# Side-chain replacements in a minibinder against a PD-(D/E)XK endonuclease-like protein

The binder covered a largely helical surface of its target, together with neighboring loops and a short stretch of strand, where lysines and arginines lay among hydrophobic side chains. The target was a PD-(D/E)XK endonuclease-like domain-containing protein from a Marinimicrobia bacterium, and the 67-residue minibinder met it with two helices. All structures and binding outcomes described here were computed, not measured.

Target sequence: MLDKNTHITFINPDESTFSYSQISTFKTCKEQYKIVYLDGHRKKDESIEAFMGKCVHGTLEWLYQKENMRRPYITFDKICKIYDNIWQDKWHNKIFIVDHNLLSNHFYAIGKRCLSNYYHKYGPIFDQKVYATELALNFNIEGKYQFRGVIDRLDQPEDGFWVIHDYKSGKRAMTQNMAKRDLQLAMYQIAVEQNYGPVKKISLTWHFLRNGVELTISHSSDEIQKFKNIISKNVKNIIKSSKNIENFYPKETVLCNWCYLWDECSAKFIPNPSKKAY

Starting binder sequence: MNLRILKTYAEVLKDLIYDLKELVDEFIRLVESGAPEEEIEYTKNQAIISAKNIIRFSKLIIEELEK

A model of the two together, with the target as the first chain:
Amino acid sequence: MLDKNTHITFINPDESTFSYSQISTFKTCKEQYKIVYLDGHRKKDESIEAFMGKCVHGTLEWLYQKENMRRPYITFDKICKIYDNIWQDKWHNKIFIVDHNLLSNHFYAIGKRCLSNYYHKYGPIFDQKVYATELALNFNIEGKYQFRGVIDRLDQPEDGFWVIHDYKSGKRAMTQNMAKRDLQLAMYQIAVEQNYGPVKKISLTWHFLRNGVELTISHSSDEIQKFKNIISKNVKNIIKSSKNIENFYPKETVLCNWCYLWDECSAKFIPNPSKKAY
Amino acid sequence: MNLRILKTYAEVLKDLIYDLKELVDEFIRLVESGAPEEEIEYTKNQAIISAKNIIRFSKLIIEELEK
């Protein structure tokens, strides 16, 4: 009896580079994982929230570029002009708004709120000991799984002391308990330790820009080893699942409103928000 | 006077007021449902931060208008 699934796509770990986004997507919706990472559909479609976040991140990246670090003073008006330019330059017709009662200018203002909160706390002089922004690092888990991550900002206040910064533009800040379980910045700590070790201390700082609050934690060596085990387990589950296409099903949640893969998804339970964004 | 920045502050203030309303409504729901104290305290603190930001942006608008 012939098996119609003989063309199963699978992942070869020797030829693959993994990421936090892959693990997160697999946990959120296996159908989305299949479409993006197995089928290779890499679309420009994005929610207005994701677009706004990208513009905020780009503005903060600009702020810490070497040319701007030579200036003793940067005004909030200058930051807003940079944000305006990024927004205009990156705007495209594949941006969608889930809440039909809201317009793009609402989210544009949220981005300015994020930047104002940051400016109030750190401006007008930005003299942090920034090592790099948008820093791409490769790292390895268990000598088997190659990973790549991009860190929003890495500071080195002193030799052997590092601070990993992550900018969040979302509506809600994490609690301390959520932050202690967060996989993304734990992975960035692993990356920094492998690329710049040995280290004396690494701090993880989230900037909840919309709320105007920050959260800082550190992980012990034992906690990092537990995260390595969790990461390895997640990758093994992804590889195992990729051996049979039937393992990839839609997961219907409210988050489907923010999923841009309506045309590719086998489950069409709610109206496509991208068709109503016009 | 910078009219663009004044418009920006007003738009930010509008968002902050909307957010404060949602946070207050959520705080009330959590108290009435007997939610964990940590969750209640977190939402209360977020509402306070939002209210403080409303004050800050109101002052920024006043400062800009007085130029």

Each round made replacements in the template, meaning the best design up to that point, beginning with the starting binder.

## Round 1: I49L and F57S

I49L and F57S were evaluated together for their effect on binding, and the prediction was unfavorable. In binder helix 2, I49 had packed against target V213, and F57 against target S116. The variant could not be placed reliably on the target, so poorer packing at either site remained only a possible cause.

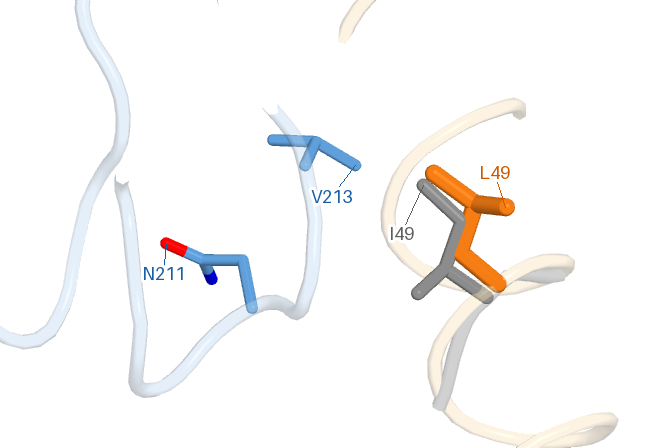
I49L overlaid on the template's pose near target N211 and V213, with the old side chain in gray, the new one in orange and target residues in blue. Throughout, dashed lines are the polar contacts of just the one model drawn; the discussion ignores those that don't recur across predictions.

## Round 2: D15W and R56T

Given D15W and R56T, binding was expected to diminish. D15 in binder helix 1 had touched target I110 and formed salt bridges with R113 and R210. Binder R56, in helix 2, had hydrogen-bonded to target N117 and rested against H120. No dependable pose emerged, and the effects of tryptophan's bulk and the lost charges could not be separated.

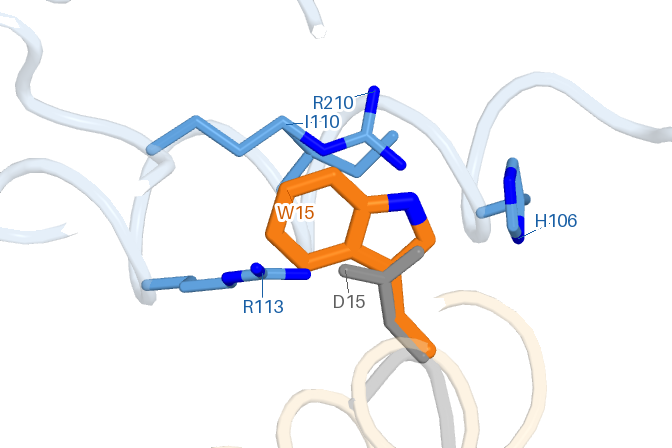
D15W overlaid on the template's pose, with target H106, I110, R113 and R210.

## Round 3: N2Y and I49V

After N2Y and I49V, the binder showed a predicted loss in affinity relative to the template. Binder N2, in the N-terminal loop, had hydrogen-bonded to target D77, while I49 had met target V213. Tyrosine may have disrupted that bond, or the shorter valine may have loosened the packing, but the variant's position was too uncertain to tell.

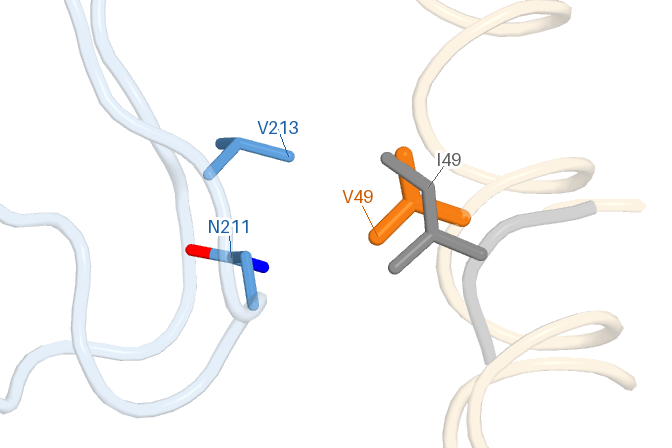
I49V beside target N211 and V213.

## Round 4: N53D

Where N53D was made, modelled affinity slipped. N53 in binder helix 2 had only grazed target N117 and N211, and the variant had no reliable pose. Aspartate adds charge without adding reach and lacks asparagine's hydrogen-bond donor, which may have suited these neutral amides poorly.

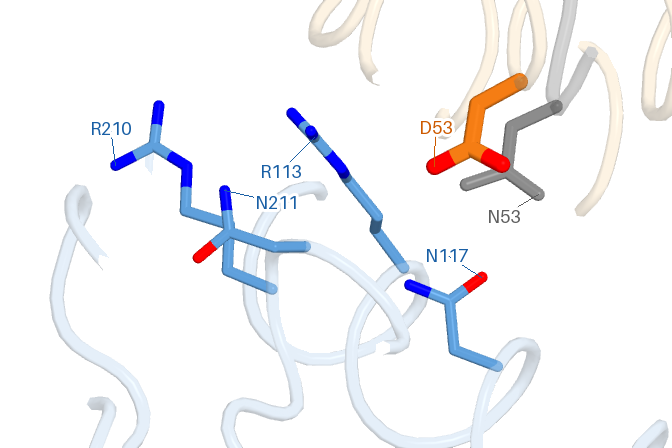
N53D among target R113, N117, R210 and N211.

## Round 5: N53Q

Predicted binding under N53Q was improved. Where asparagine had made only marginal contact, glutamine hydrogen-bonded to target R113, N117 and the backbone of N211, and also packed against N211. Its extra methylene probably brought the amide within reach of these partners. Elsewhere, binder I49 gained contact with target N211, and binder R4 lost its packing against target K81. This variant became the template.

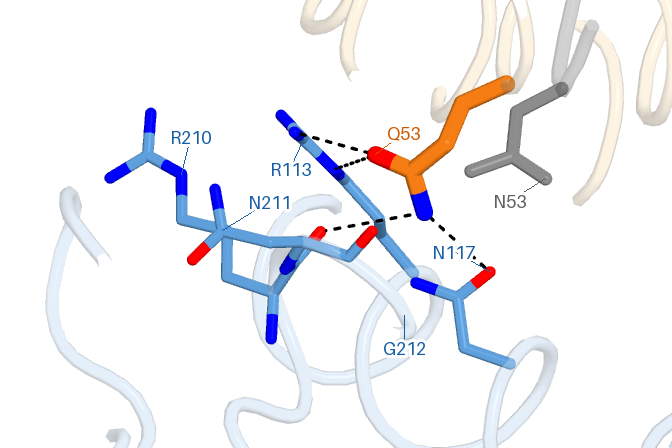
N53Q among target R113, N117, R210, N211 and G212.

## Round 6: Q53T

Relative to the template, Q53T was predicted to make a far poorer binder. It removed the amide that had linked target R113, N117 and N211, and no trustworthy pose was obtained. Short, branched threonine presumably could not span that gap, consistent with the results for asparagine and aspartate.

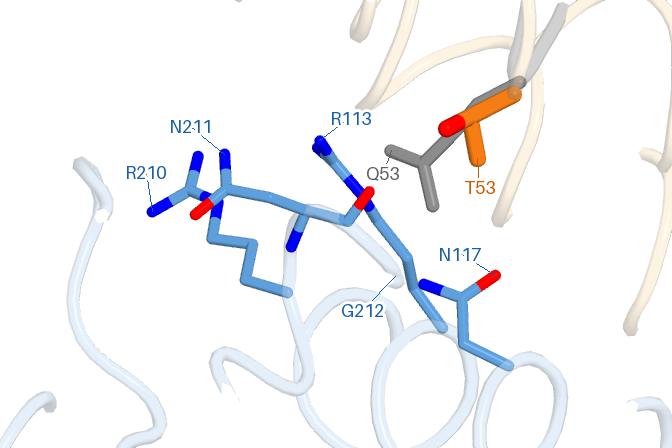
Q53T overlaid on the template's pose, with target R113, N117, R210 and N211.

## Round 7: D19Y

D19Y was assessed next, and the computed effect on binding was strongly unfavorable. D19 in binder helix 1 had formed salt bridges with target R113 and R172. Tyrosine's contacts could not be established, but exchanging a compact carboxylate for a large neutral ring likely left those arginines less well compensated.

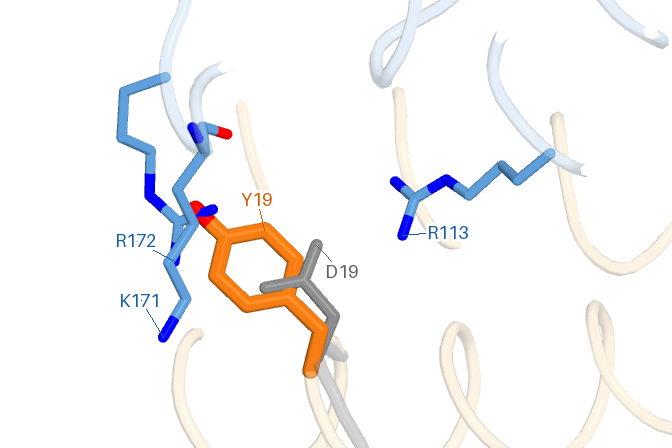
D19Y overlaid on the template's pose, with target R113, K171 and R172.

## Round 8: Q46Y

With Q46Y, weaker binding was expected. Q46 in binder helix 2 had lain against target R172, whereas tyrosine lay against target A173 and N211. Binder E26 also gained a salt bridge to target R172. These apparently useful contacts did not explain the decline.

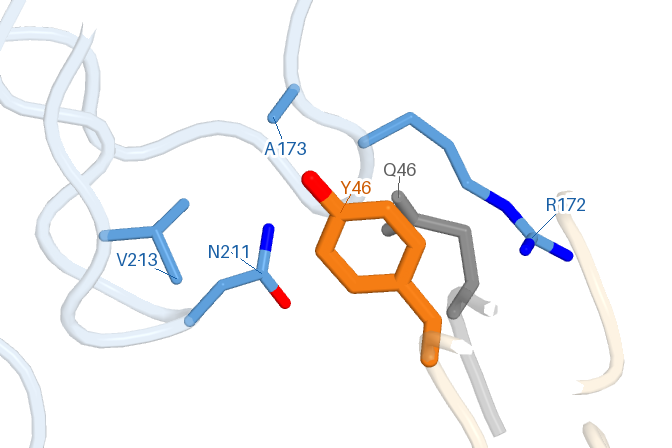
Q46Y beside target R172, A173, N211 and V213.

## Round 9: Y42I and I49V

After Y42I and I49V, the binder showed a large loss in computed affinity. In binder helix 2, Y42 had hydrogen-bonded to the backbone of target A173 and touched T175, while I49 had packed against target N211 and V213. The variant could not be positioned with confidence. Isoleucine's side chain cannot form that hydrogen bond, a plausible cost, although neither replacement was tested alone.

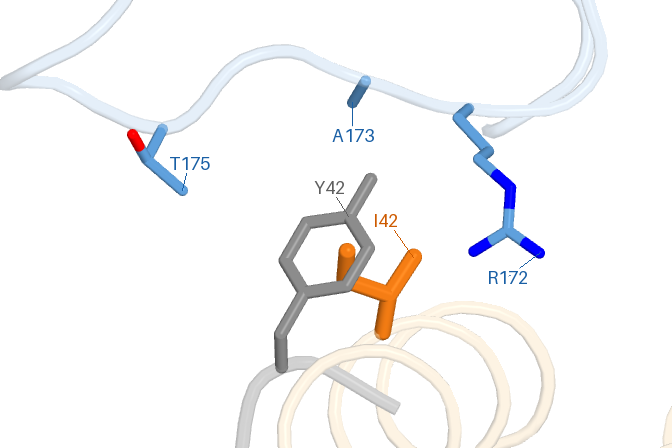
Y42I beside target R172, A173 and T175.

## Round 10: L23F

With L23F in place, predicted affinity climbed. L23 in binder helix 1 had contacted target R172, and phenylalanine extended this packing to K171. The broad ring probably covered more of the aliphatic stems of these basic side chains. Binder D19 also gained contact with target K171, and binder E26 a salt bridge to target R172. L23F joined N53Q in the template.

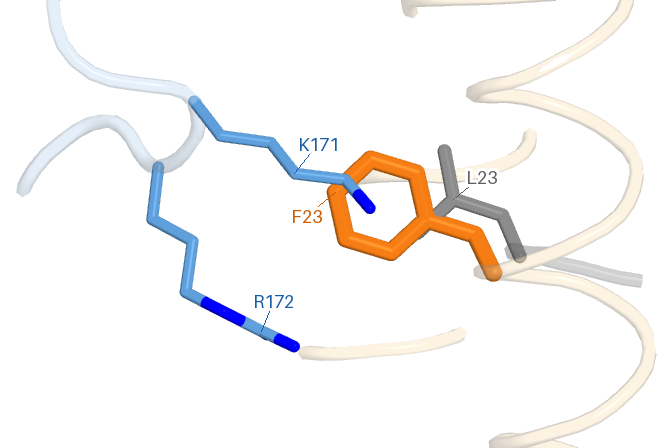
L23F beside target K171 and R172.

## Round 11: I5R and E22N

Modelled binding under I5R and E22N was severely impaired. In binder helix 1, I5 had packed against target F76 and D77, and E22 had formed a salt bridge with target K171. No reliable arrangement was found for the variant. Charge introduced beside the aromatic ring, loss of the salt bridge, or both could have been responsible.

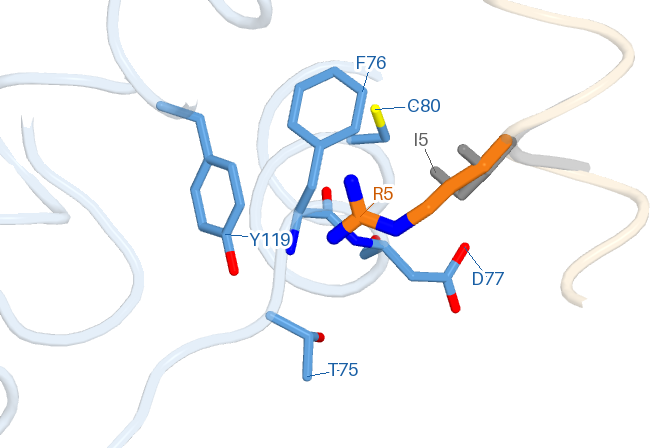
I5R overlaid on the template's pose, with target T75, F76, D77, C80 and Y119.

## Round 12: V12I and D15T

Compared with the template, V12I and D15T made a far better binder in the prediction. In binder helix 1, V12 had touched target R113, and the larger isoleucine reached K112 as well. Binder T15 gave up aspartate's salt bridges to target R113 and R210 but hydrogen-bonded to R113 through both side chain and backbone. Its packing spread from target I110 to include H106 and A109.

Binder Y18 also gained contact with target L102, although binder E22 came near the like-charged target D99. A closer fit against the target helix may have outweighed the electrostatic costs. Neither replacement could be credited alone, and both were carried forward.

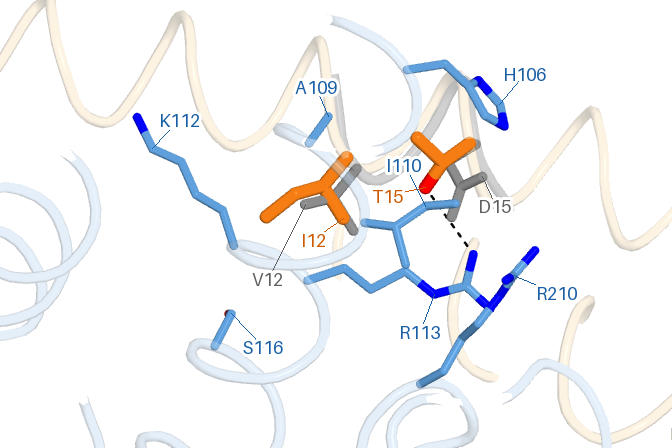
V12I and D15T among target H106, A109, I110, K112, R113 and R210.

## Round 13: Y18H

Y18H was evaluated, and its predicted effect on binding was neutral. Y18 in binder helix 1 had hydrogen-bonded to target D99 and packed against L102 and H106. Histidine kept only the packing, suggesting that the hydrogen bond contributed little. The template retained Y18.

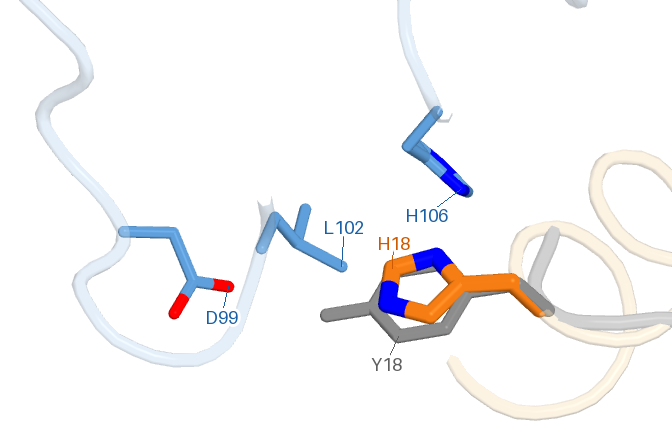
Y18H beside target D99, L102 and H106.

## Round 14: R56I

Given R56I, binding was expected to be essentially unaltered. Arginine had hydrogen-bonded to target N117, whereas isoleucine made no persistent contact. Binder Q53 also lost a hydrogen bond to the backbone of target R210. Both bonds appeared dispensable in this setting, and the template stayed unchanged.

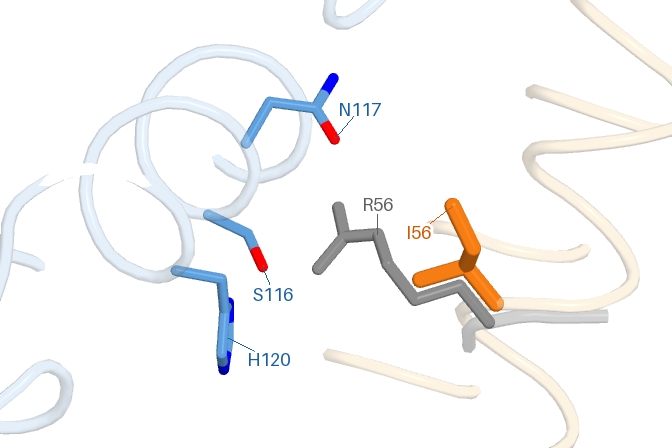
R56I near target S116, N117 and H120.

## Round 15: Y42W

After Y42W, the binder showed approximate parity with the template in predicted affinity. Tryptophan preserved tyrosine's hydrogen bond to the target A173 backbone and its contact with T175, and added packing against R172 and M178. Binder T43 gained a hydrogen bond to target R172, which binder Q46 now also touched. Either aromatic donor seemed sufficient, as the extra contacts brought no clear benefit. Y42 was retained.

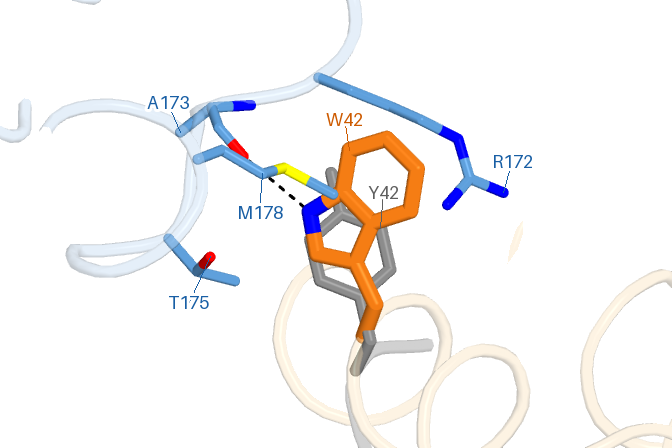
Y42W beside target R172, A173, T175 and M178.

## Final design and target preferences

The best design was the round 12 variant, which carried V12I, D15T, L23F and N53Q. It was predicted to bind far better than the starting binder, with a confidently modelled interface.

Final binder sequence: MNLRILKTYAEILKTLIYDLKEFVDEFIRLVESGAPEEEIEYTKNQAIISAKQIIRFSKLIIEELEK

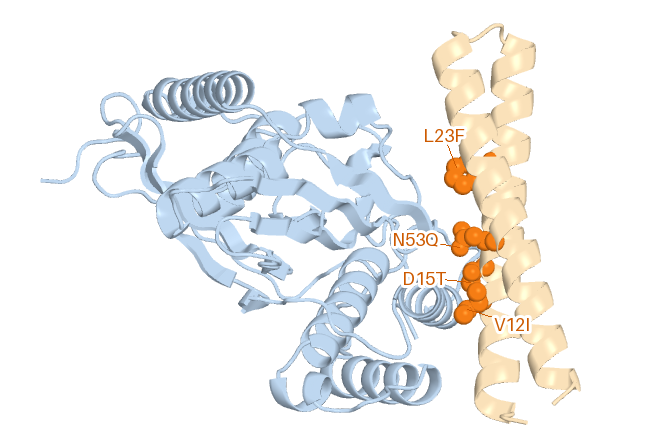
The final complex, with the target in pale blue, the binder in pale orange and the side chains that differ from the start as orange spheres.

Along binder helix 1, the predictions favored I12 and T15 as a pair against the target helix bearing H106 and R113, and an aromatic F23 against target K171 and R172. They favored keeping acidic D19 beside target R113, although position 15 showed that not every salt bridge needed preserving. The best design also kept I5 and Y9 against target F76, and acidic E22 and E26 facing target K171 and R172, though none of these was varied alone.

Along binder helix 2, the predictions favored glutamine's long amide at position 53, bridging target N117 and N211. Less directly, they supported isoleucine at 49 and an aromatic hydrogen-bond donor at 42. Binder positions 18 and 56 tolerated histidine and isoleucine, respectively.

The predictions disfavored shorter side chains at binder position 53 and tyrosine at 19 or 46, as well as the pairs I5R with E22N, D15W with R56T, and every pair tried that replaced I49.